# Shaping an antibody Fv against sporulation protein YabP

The surface this antibody covers on YabP, a sporulation protein from Bacillota, is built mostly from β-strands and their adjoining loops. It offers exposed backbone for hydrogen bonding, flanked by a mix of hydrophobic and charged side chains.

The target sequence: MEENIKKHCVSINERKEVFIDGILKLDSFDKNEFLISTSKGYLHITGKDLTLGNMDMEKGTLSINGSIDSVSYLNSSTEQNKEGFFKKLFK

The starting Fv: VH: QVQLQESGPGLVQPSQSLSITCTVSGFSLTLAEDHWVRQSPGKGLEWLGVIYNPGFPYYNAAFISRLSISKDNSKSQVFFKMNSLQTNDTAIYFCVRIDFFTGTADYWGQGTLVTVSA VL: DVLMTQTPLSLPVSLGDQASISCRSSQTLETEFIGAELEWYLQKPGQSPKLLIYKASNRASGVPDRFSGSGSGTDFTLKISRVEAADLGVYYCFQTFYYPLTFGGGTKLEIK

Computed backbone of the complex, before any changes:
């Protein structure tokens, strides 16, 4: 079966709940941030007292509860720049 | 330097459960996830699952019915349990700390050999 | 699940030779916005795998520049410009694009 990439949307309700679809996988999270791979890039969400709500990898959906501070997309060049910056600091 | 060390039973009889503890020591990155991987002659390297920092696990569907991963952040320990072992579960089991965000922090334990024999 | 196919299974070389190892995935490991989520590892006898290359082409810290990764989509290559004794062992490709994470079957680099 051919795998279809779902349309990617982010819905933020009252800065307390985020619904996301079109995700590829949940990369990492804690109470202050989520890093999510989506069809449109790496999505970085920050906040306070963040918890994972529902996660369904077959549907490609994820929800987050808590106090939302920021939602931003990261790109490959930013990750490469972080690697270079880290090396400068410790070399 | 982050170091991971697995400790487990070594020998297990068929149909018994396997429990392995991964102890993390040294400097640790704040946002990194612990994964479990096994290596066997028949199936090579297999990813078994991950546990996110707050303690939420996500499993490879092939193992979900018999696998449980948990952690105690205060002790820097991750716990791996797999039920109903058979001889084809004989493998070296690794805990692995991965940070996909940076792409540069990847630490493997030394692995623990688990032999399942009648 | 994403199937990762490595060729060759065994690669005999002389010290100083160039070596080239191929990895093919059953699905693309990238999008317009996400670079290829493909890693290369070396496992020496009796040791745990060690990361060589991440995101298809970036050398991990401490990895000599004689190692280079290339490729995109579903086709990836690891090259070693001048093989040294320390490079012998089994090389694995590893995709981190979809769960479950999956490895290639390995390529053993050994002396002729």
């Amino acid at each position: 079966m051919e795998e279809n990439i779902k349309k990617h949307c982010v819905s933020i309700n009252e800065r307390k709940e985020v619904f996301i679809d079109g995700i590829l996988k949940l990369d990492s999270f804690d109470k202050n941030e989520f890093l999510i791979s989506t069809s449109k890039g790496y999505l970085h969400i920050t906040g306070k007292d963040l918890t994972l709500g529902n996660m369904d990898m077959e549907k490609g959906t994820l929800s987050i509860n808590g106090s939302i501070d920021s939602v931003s997309y990261l790109n490959s060049s930013t990750e490469q720049n972080k690697e270079g910056f880290f090396k400068k600091l410790f070399k | 330097q982050v170091q991971l060390q697995e400790s487990g039973p070594g020998l297990v009889q068929p149909s018994q459960s396997l429990s392995i503890t991964c102890t993390v020591s040294g400097f640790s990155l704040t946002l990194a996830e612990d994964h479990w991987v096994r290596q066997s002659p028949g199936k090579g390297l297999e990813w078994l699952g991950v546990i996110y920092n707050p303690g939420f696990p996500y499993y490879n569907a092939a193992f979900i019915s018999r696998l449980s991963i948990s952690k105690d952040n205060s002790k820097s320990q991750v716990f791996f349990k797999m039920n109903s072992l058979q001889t084809n579960d004989t493998a070296i089991y690794f805990c692995v700390r991965i940070d996909f965000f940076t792409g540069t922090a990847d630490y493997w334990g030394q692995g623990t050999l688990v032999t399942v024999s009648a | 699940d994403v199937l990762m196919t490595q060729t060759p299974l065994s690669l005999p070389v002389s010290l100083g030779d160039q070596a080239s190892i191929s990895c093919r995935s059953s699905q693309t490991l990238e999008t317009e916005f996400i670079g290829a989520e493909l890693e290369w590892y070396l496992q020496k006898p009796g040791q745990s795998p060690k990361l060589l290359i991440y995101k298809a082409s970036n050398r991990a810290s401490g990895v000599p520049d004689r190692f280079s990764g290339s490729g995109s989509g579903t086709d990836f290559t690891l090259k070693i410009s001048r093989v040294e004794a320390a490079d012998l062992g089994v090389y694995y490709c590893f995709q981190t694009f979809y769960y479950p994470l999956t490895f290639g079957g390995g390529t053993k680099l050994e002396i002729k």

Binder residues are marked VH or VL and numbered sequentially along each chain. At the start, both chains meet the target strand from Leu24 to Asp30, while VL also covers the region around target Tyr42. Each step mutates the current lead, meaning the best design so far. All structures and binding outcomes here are computed, and none is measured.

## Step 1: VL Ile34 to His

What happens to predicted binding if we go with VL Ile34 to His?

It gets much weaker, and the starting design remains the current lead. In CDR-L1, the isoleucine rests against target Ser37, Gly41 and Tyr42. A polar ring may fit this spot poorly, but the variant cannot be placed reliably, so its contacts are unknown.

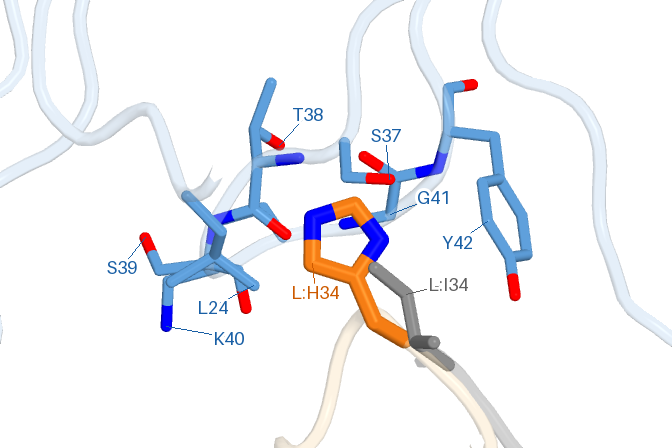
VL Ile34 (gray) to His (orange), overlaid on the earlier pose, with target Leu24 and Ser37 through Tyr42 in blue. Here and below, any dashes link polar atoms that lie close in one sampled model; the text follows the consensus of the predictions, so the two can differ.

## Step 2: VL Thr31 to Leu

With VL Thr31 to Leu, is binding tightened or loosened?

Tightened, by the look of the prediction, and the mutation is carried forward. The CDR-L1 threonine only grazes target Leu24 and Ser39, whereas leucine settles against Ser39, probably helped by its longer nonpolar side chain. Elsewhere, VH Phe101 gains contact with target Tyr42, and VL Ile34 loses target Ser37.

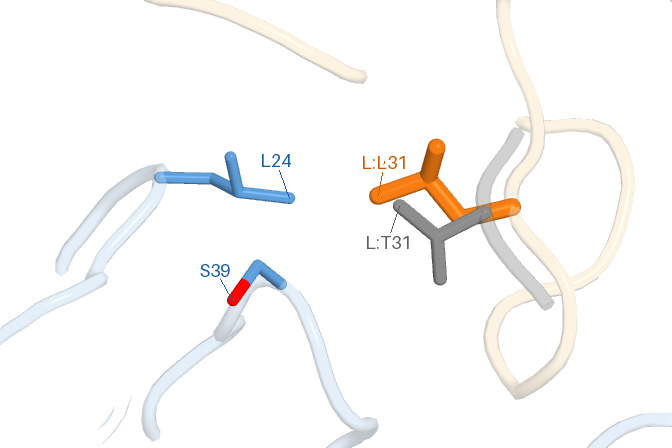
VL Thr31 to Leu beside target Leu24 and Ser39.

## Step 3: VH Phe56 to Tyr

Does VH Phe56 to Tyr retain, exceed or fall short of the current lead's binding?

It is predicted to retain it, and is not adopted. Both rings in this CDR-H2 position lie against target Phe29 and Leu52, but tyrosine loses Met55. The pose shifts: VH Asn53 and Phe100 reach target Asp30 and Asp27 respectively, while VH Phe101 leaves target Tyr42. These gains and losses may cancel.

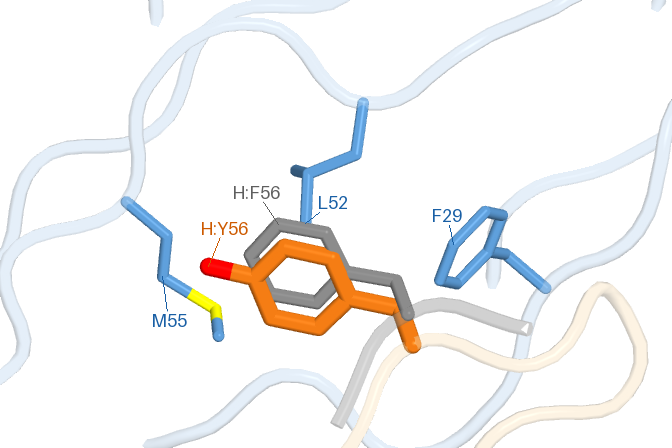
VH Phe56 to Tyr with target Phe29, Leu52 and Met55.

## Step 4: VL Gly35 to Asp

What binding should we expect from VL Gly35 to Asp?

Likely comparable binding, so the current lead stays. The CDR-L1 glycine hardly reaches target Tyr42. Aspartate hydrogen-bonds to that residue through its own backbone and touches target Ser76. Contacts also appear elsewhere, including VL Ile34 with target Leu24, yet the fuller interface brings no clear predicted benefit.

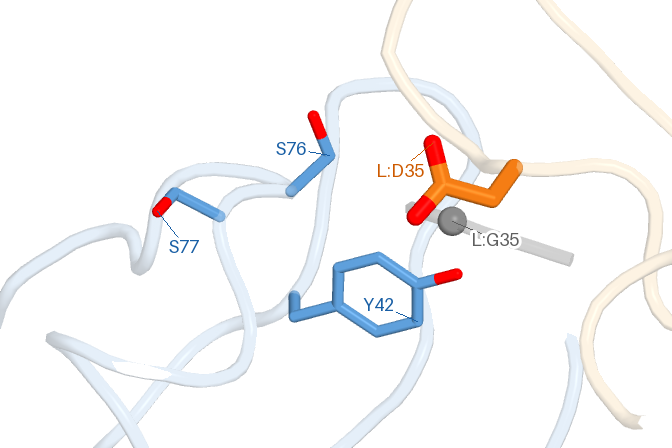
VL Gly35 to Asp near target Tyr42, Ser76 and Ser77.

## Step 5: VL Glu32 to Thr

Where does VL Glu32 to Thr land relative to the current lead?

Far below it in predicted binding, and it is dropped. The glutamate has no persistent target contact, and the variant yields no dependable pose, so contacts do not explain the loss. An effect on the shape or charge of CDR-L1 is possible.

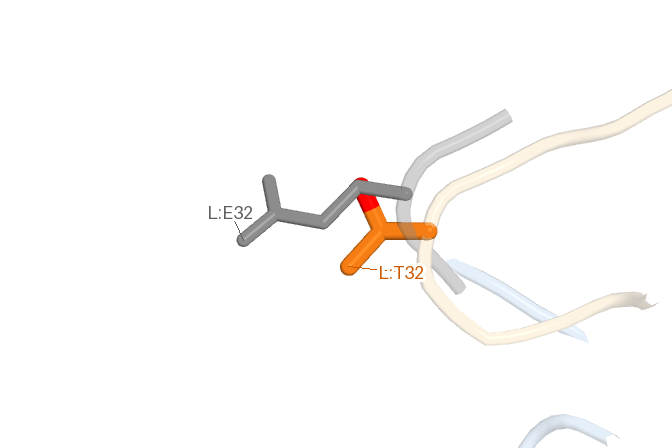
VL Glu32 to Thr, overlaid on the earlier pose, with no target residue close enough to draw.

## Step 6: VH Glu33 to Asn

What happens to modelled binding with VH Glu33 to Asn?

Very little, and glutamate stays. Both CDR-H1 residues sit against target Ser28, but glutamate hydrogen-bonds to the target backbone at Phe29 and asparagine at Asp27. VH Phe101 also loses target Tyr42. Trading one polar contact for another appears to be an even exchange.

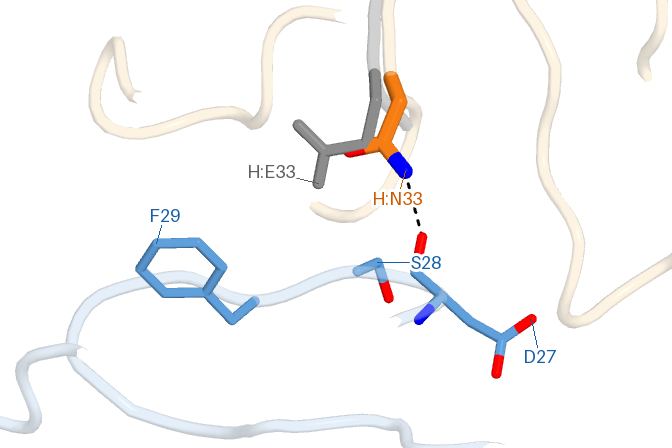
VH Glu33 to Asn alongside target Asp27, Ser28 and Phe29.

## Step 7: VH Leu29 to Phe, VL Tyr98 to Gln and VL Tyr99 to Glu

With VH Leu29 to Phe, VL Tyr98 to Gln and VL Tyr99 to Glu together, is binding tightened or loosened?

Greatly loosened, the prediction suggests, and all three are discarded. In the current lead's CDR-L3, VL Tyr98 covers target Leu24, while VL Tyr99 lies along target Lys25 and hydrogen-bonds to the backbone of target Leu26. VH Leu29 merely brushes target Phe90. No trustworthy pose emerges for the variant. Losing the tyrosine rings is a plausible cause, but no mutation is tested alone.

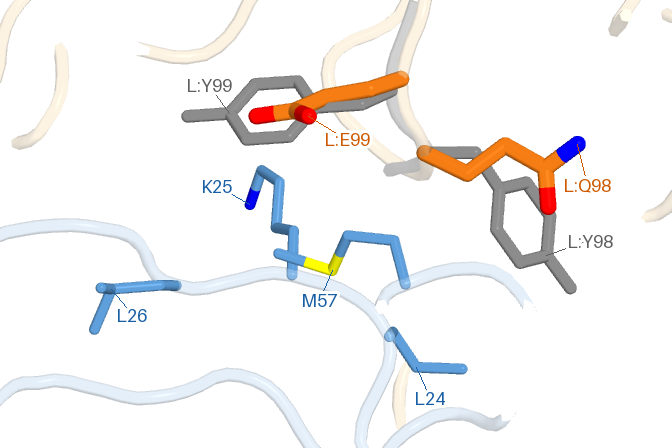
VL Tyr98 to Gln and Tyr99 to Glu, overlaid on the earlier pose, with target Leu24, Lys25, Leu26 and Met57.

## Step 8: VL Ile34 to Thr

Does VL Ile34 to Thr match, exceed or fall short of the current lead?

It falls short in predicted binding and is set aside. Threonine keeps isoleucine's contacts with target Gly41 and Tyr42, though VH Phe101 loses that tyrosine. With histidine also faring poorly, this position seems to prefer a nonpolar, aliphatic side chain.

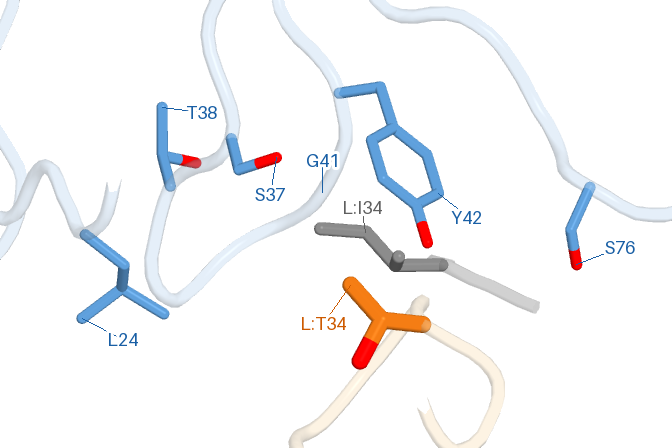
VL Ile34 to Thr among target residues including Leu24, Ser37, Gly41 and Tyr42.

## Step 9: VH Tyr52 to Phe

What is the expected outcome of VH Tyr52 to Phe?

Binding is likely to be severely impaired, so tyrosine stays. This CDR-H2 residue lies across target Leu26, Ser28 and Phe29 and hydrogen-bonds to the Leu26 backbone. The variant has no convincing placement. Since phenylalanine lacks only the hydroxyl, that hydrogen bond probably anchors the binder to the strand.

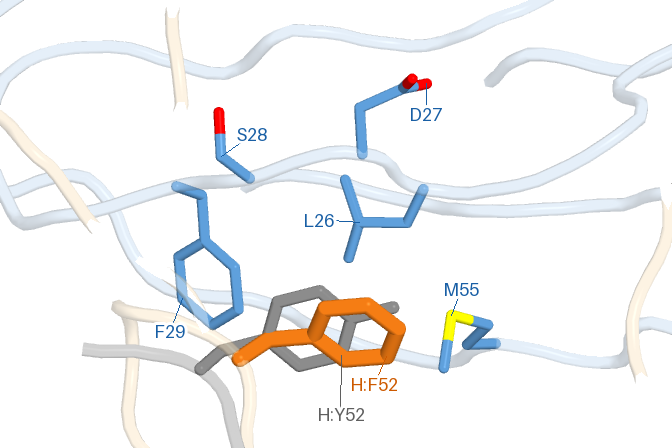
VH Tyr52 to Phe, overlaid on the earlier pose, with target Leu26 through Phe29 and Met55.

## Step 10: VH Thr102 to Phe

Where does VH Thr102 to Phe stand against the current lead?

On par in computed binding, and it is not kept. The CDR-H3 threonine makes no lasting target contact, while phenylalanine reaches target Lys82 and Phe85. These lie toward the target's C-terminus, where extra packing may be worth little.

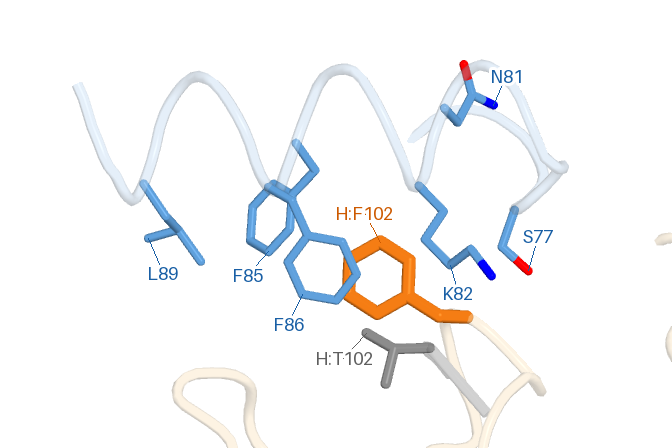
VH Thr102 to Phe near target residues including Asn81, Lys82 and Phe85.

## Step 11: VH Leu31 to Asp, VL Phe33 to Ile and VL Asn58 to His

What happens if we combine VH Leu31 to Asp, VL Phe33 to Ile and VL Asn58 to His?

Predicted binding gets much weaker, and the set is rejected. Beforehand, VH Leu31 contacts target Ser28, Phe29 and Glu33, VL Phe33 leans on target Lys40, and VL Asn58 has no regular target partner. The variant's pose is uncertain. Aspartate could be repelled by target Asp30 and Glu33, but the mutations' effects cannot be separated.

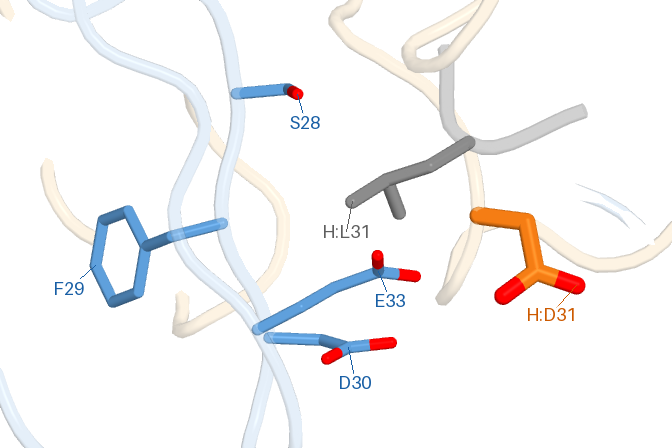
VH Leu31 to Asp, overlaid on the earlier pose, with target Ser28, Phe29, Asp30 and Glu33.

## Step 12: VH Leu29 to Ile

Does VH Leu29 to Ile tighten or loosen binding?

Seemingly neither in the model, so the current lead stands. The CDR-H1 leucine skims target Phe90, and isoleucine makes no stable target contact. This conservative swap appears to give up little of value.

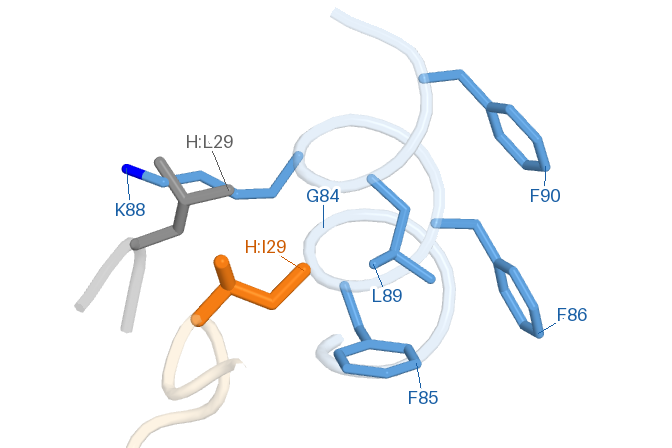
VH Leu29 to Ile with target residues including Leu89 and Phe90.

## Step 13: VH Tyr58 to Ile

Does VH Tyr58 to Ile retain, exceed or fall short of the current lead's binding?

It is predicted to fall far short, and is dropped. The CDR-H2 tyrosine spans target Met55 and Met57, whereas isoleucine reaches only Met55. New contacts from VH Phe100 to target Asp27 and from VL Ile34 to target Ser37 do not compensate. Methionines pack well against aromatic rings, which may explain the preference.

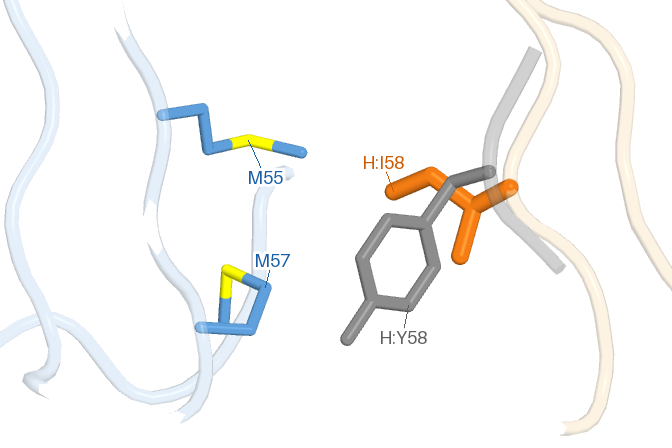
VH Tyr58 to Ile beside target Met55 and Met57.

## Step 14: VL Leu101 to Met

How is VL Leu101 to Met expected to affect binding?

It likely impairs it, so leucine stays. Neither side chain at this CDR-L3 position holds a target contact. Elsewhere, the VL Phe33 backbone gains a hydrogen bond to target Ser76, and VL Ile34 regains target Ser37. The contacts leave the decline unexplained.

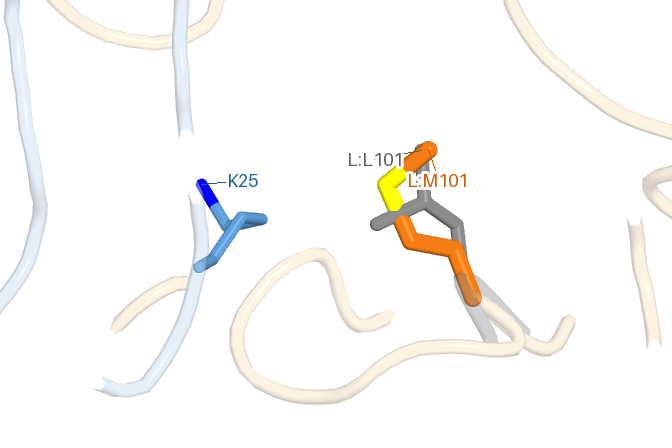
VL Leu101 to Met near target Lys25.

## Step 15: VH Glu33 to Ala

Where does VH Glu33 to Ala land relative to the current lead?

Above it in predicted binding, and it becomes the current lead. Alanine gives up glutamate's packing against target Ser28 and its hydrogen bond to the target Phe29 backbone, only brushing Asp27 and Ser28. Meanwhile, VH Tyr52 gains target Asp27 and VH Asn53 gains target Asp30. Asparagine also removes the charge without benefit, so small size probably matters, perhaps by letting CDR-H2 settle closer.

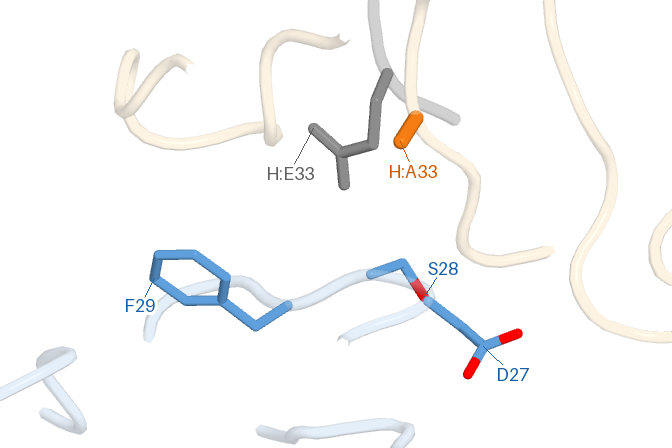
VH Glu33 to Ala alongside target Asp27, Ser28 and Phe29.

## Step 16: VH Leu31 to Phe, VL Gly35 to Asp and VL Tyr54 to Ser

What happens if we combine VH Leu31 to Phe, VL Gly35 to Asp and VL Tyr54 to Ser?

Predicted binding improves, and all three are kept. The pose shifts: where VH Leu31 meets target Ser28, Phe29 and Glu33, phenylalanine instead meets target Leu35, His44 and Leu74, a largely hydrophobic patch that should suit a ring. The VL Asp35 backbone hydrogen-bonds to target Tyr42, which glycine only grazes. VL framework position 54 has no consistent target contact before or after.

VL Ile34 also gains target Leu24, and VL Tyr98 hydrogen-bonds to the backbone of target Met57. The aspartate alone is neutral in step 4, and the other mutations are never isolated, so none can take sole credit.

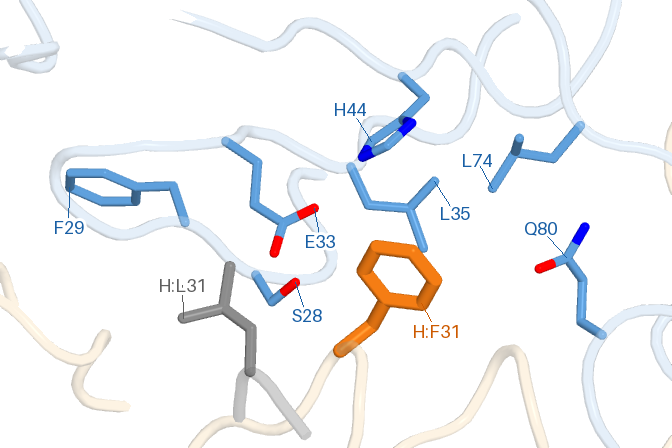
VH Leu31 to Phe with target residues including Ser28, Glu33, Leu35, His44 and Leu74.

## The resulting design

The step 16 design is the best overall, with predicted binding far better than the start and a confidently modelled interface. It carries VH Leu31 to Phe and Glu33 to Ala, plus VL Thr31 to Leu, Gly35 to Asp and Tyr54 to Ser.

Its sequence: VH: QVQLQESGPGLVQPSQSLSITCTVSGFSLTFAADHWVRQSPGKGLEWLGVIYNPGFPYYNAAFISRLSISKDNSKSQVFFKMNSLQTNDTAIYFCVRIDFFTGTADYWGQGTLVTVSA VL: DVLMTQTPLSLPVSLGDQASISCRSSQTLELEFIDAELEWYLQKPGQSPKLLISKASNRASGVPDRFSGSGSGTDFTLKISRVEAADLGVYYCFQTFYYPLTFGGGTKLEIK

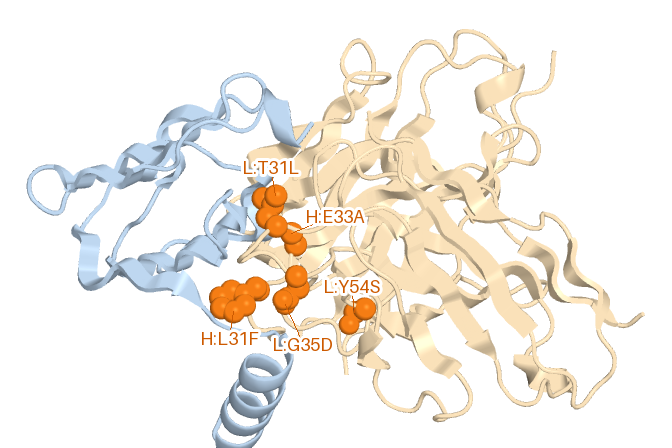
The whole final complex, with the target pale blue, the binder pale orange and side chains that differ from the start as orange spheres.

## What YabP wants from a binder

The predictions favor aromatic residues along the target's Leu24 to Asp30 strand and the nearby methionines. The clearest cases are VH Tyr52, with its hydroxyl at the target Leu26 backbone, and VH Tyr58, across target Met55 and Met57. VH position 56 accepts Phe or Tyr. VL Tyr98 and Tyr99 look worth keeping, though that evidence comes from combined mutations.

Around target Ser39 to Tyr42, the predictions favor aliphatic side chains at VL Leu31 and Ile34, alongside hydrogen bonds to target Tyr42 from VL Glu37 and Lys55. They prefer a small residue at VH position 33, and the best combination places VH Phe31 beside target Leu35 and Leu74, which VH Phe101 also contacts.

They argue against polar replacements for VL Ile34, removing the hydroxyl of VH Tyr52 or the ring of VH Tyr58, and possibly an acid at VH position 31. Residues without target contacts also deserve care, since the mutations tried at VL Glu32 and Leu101 both weaken predicted binding.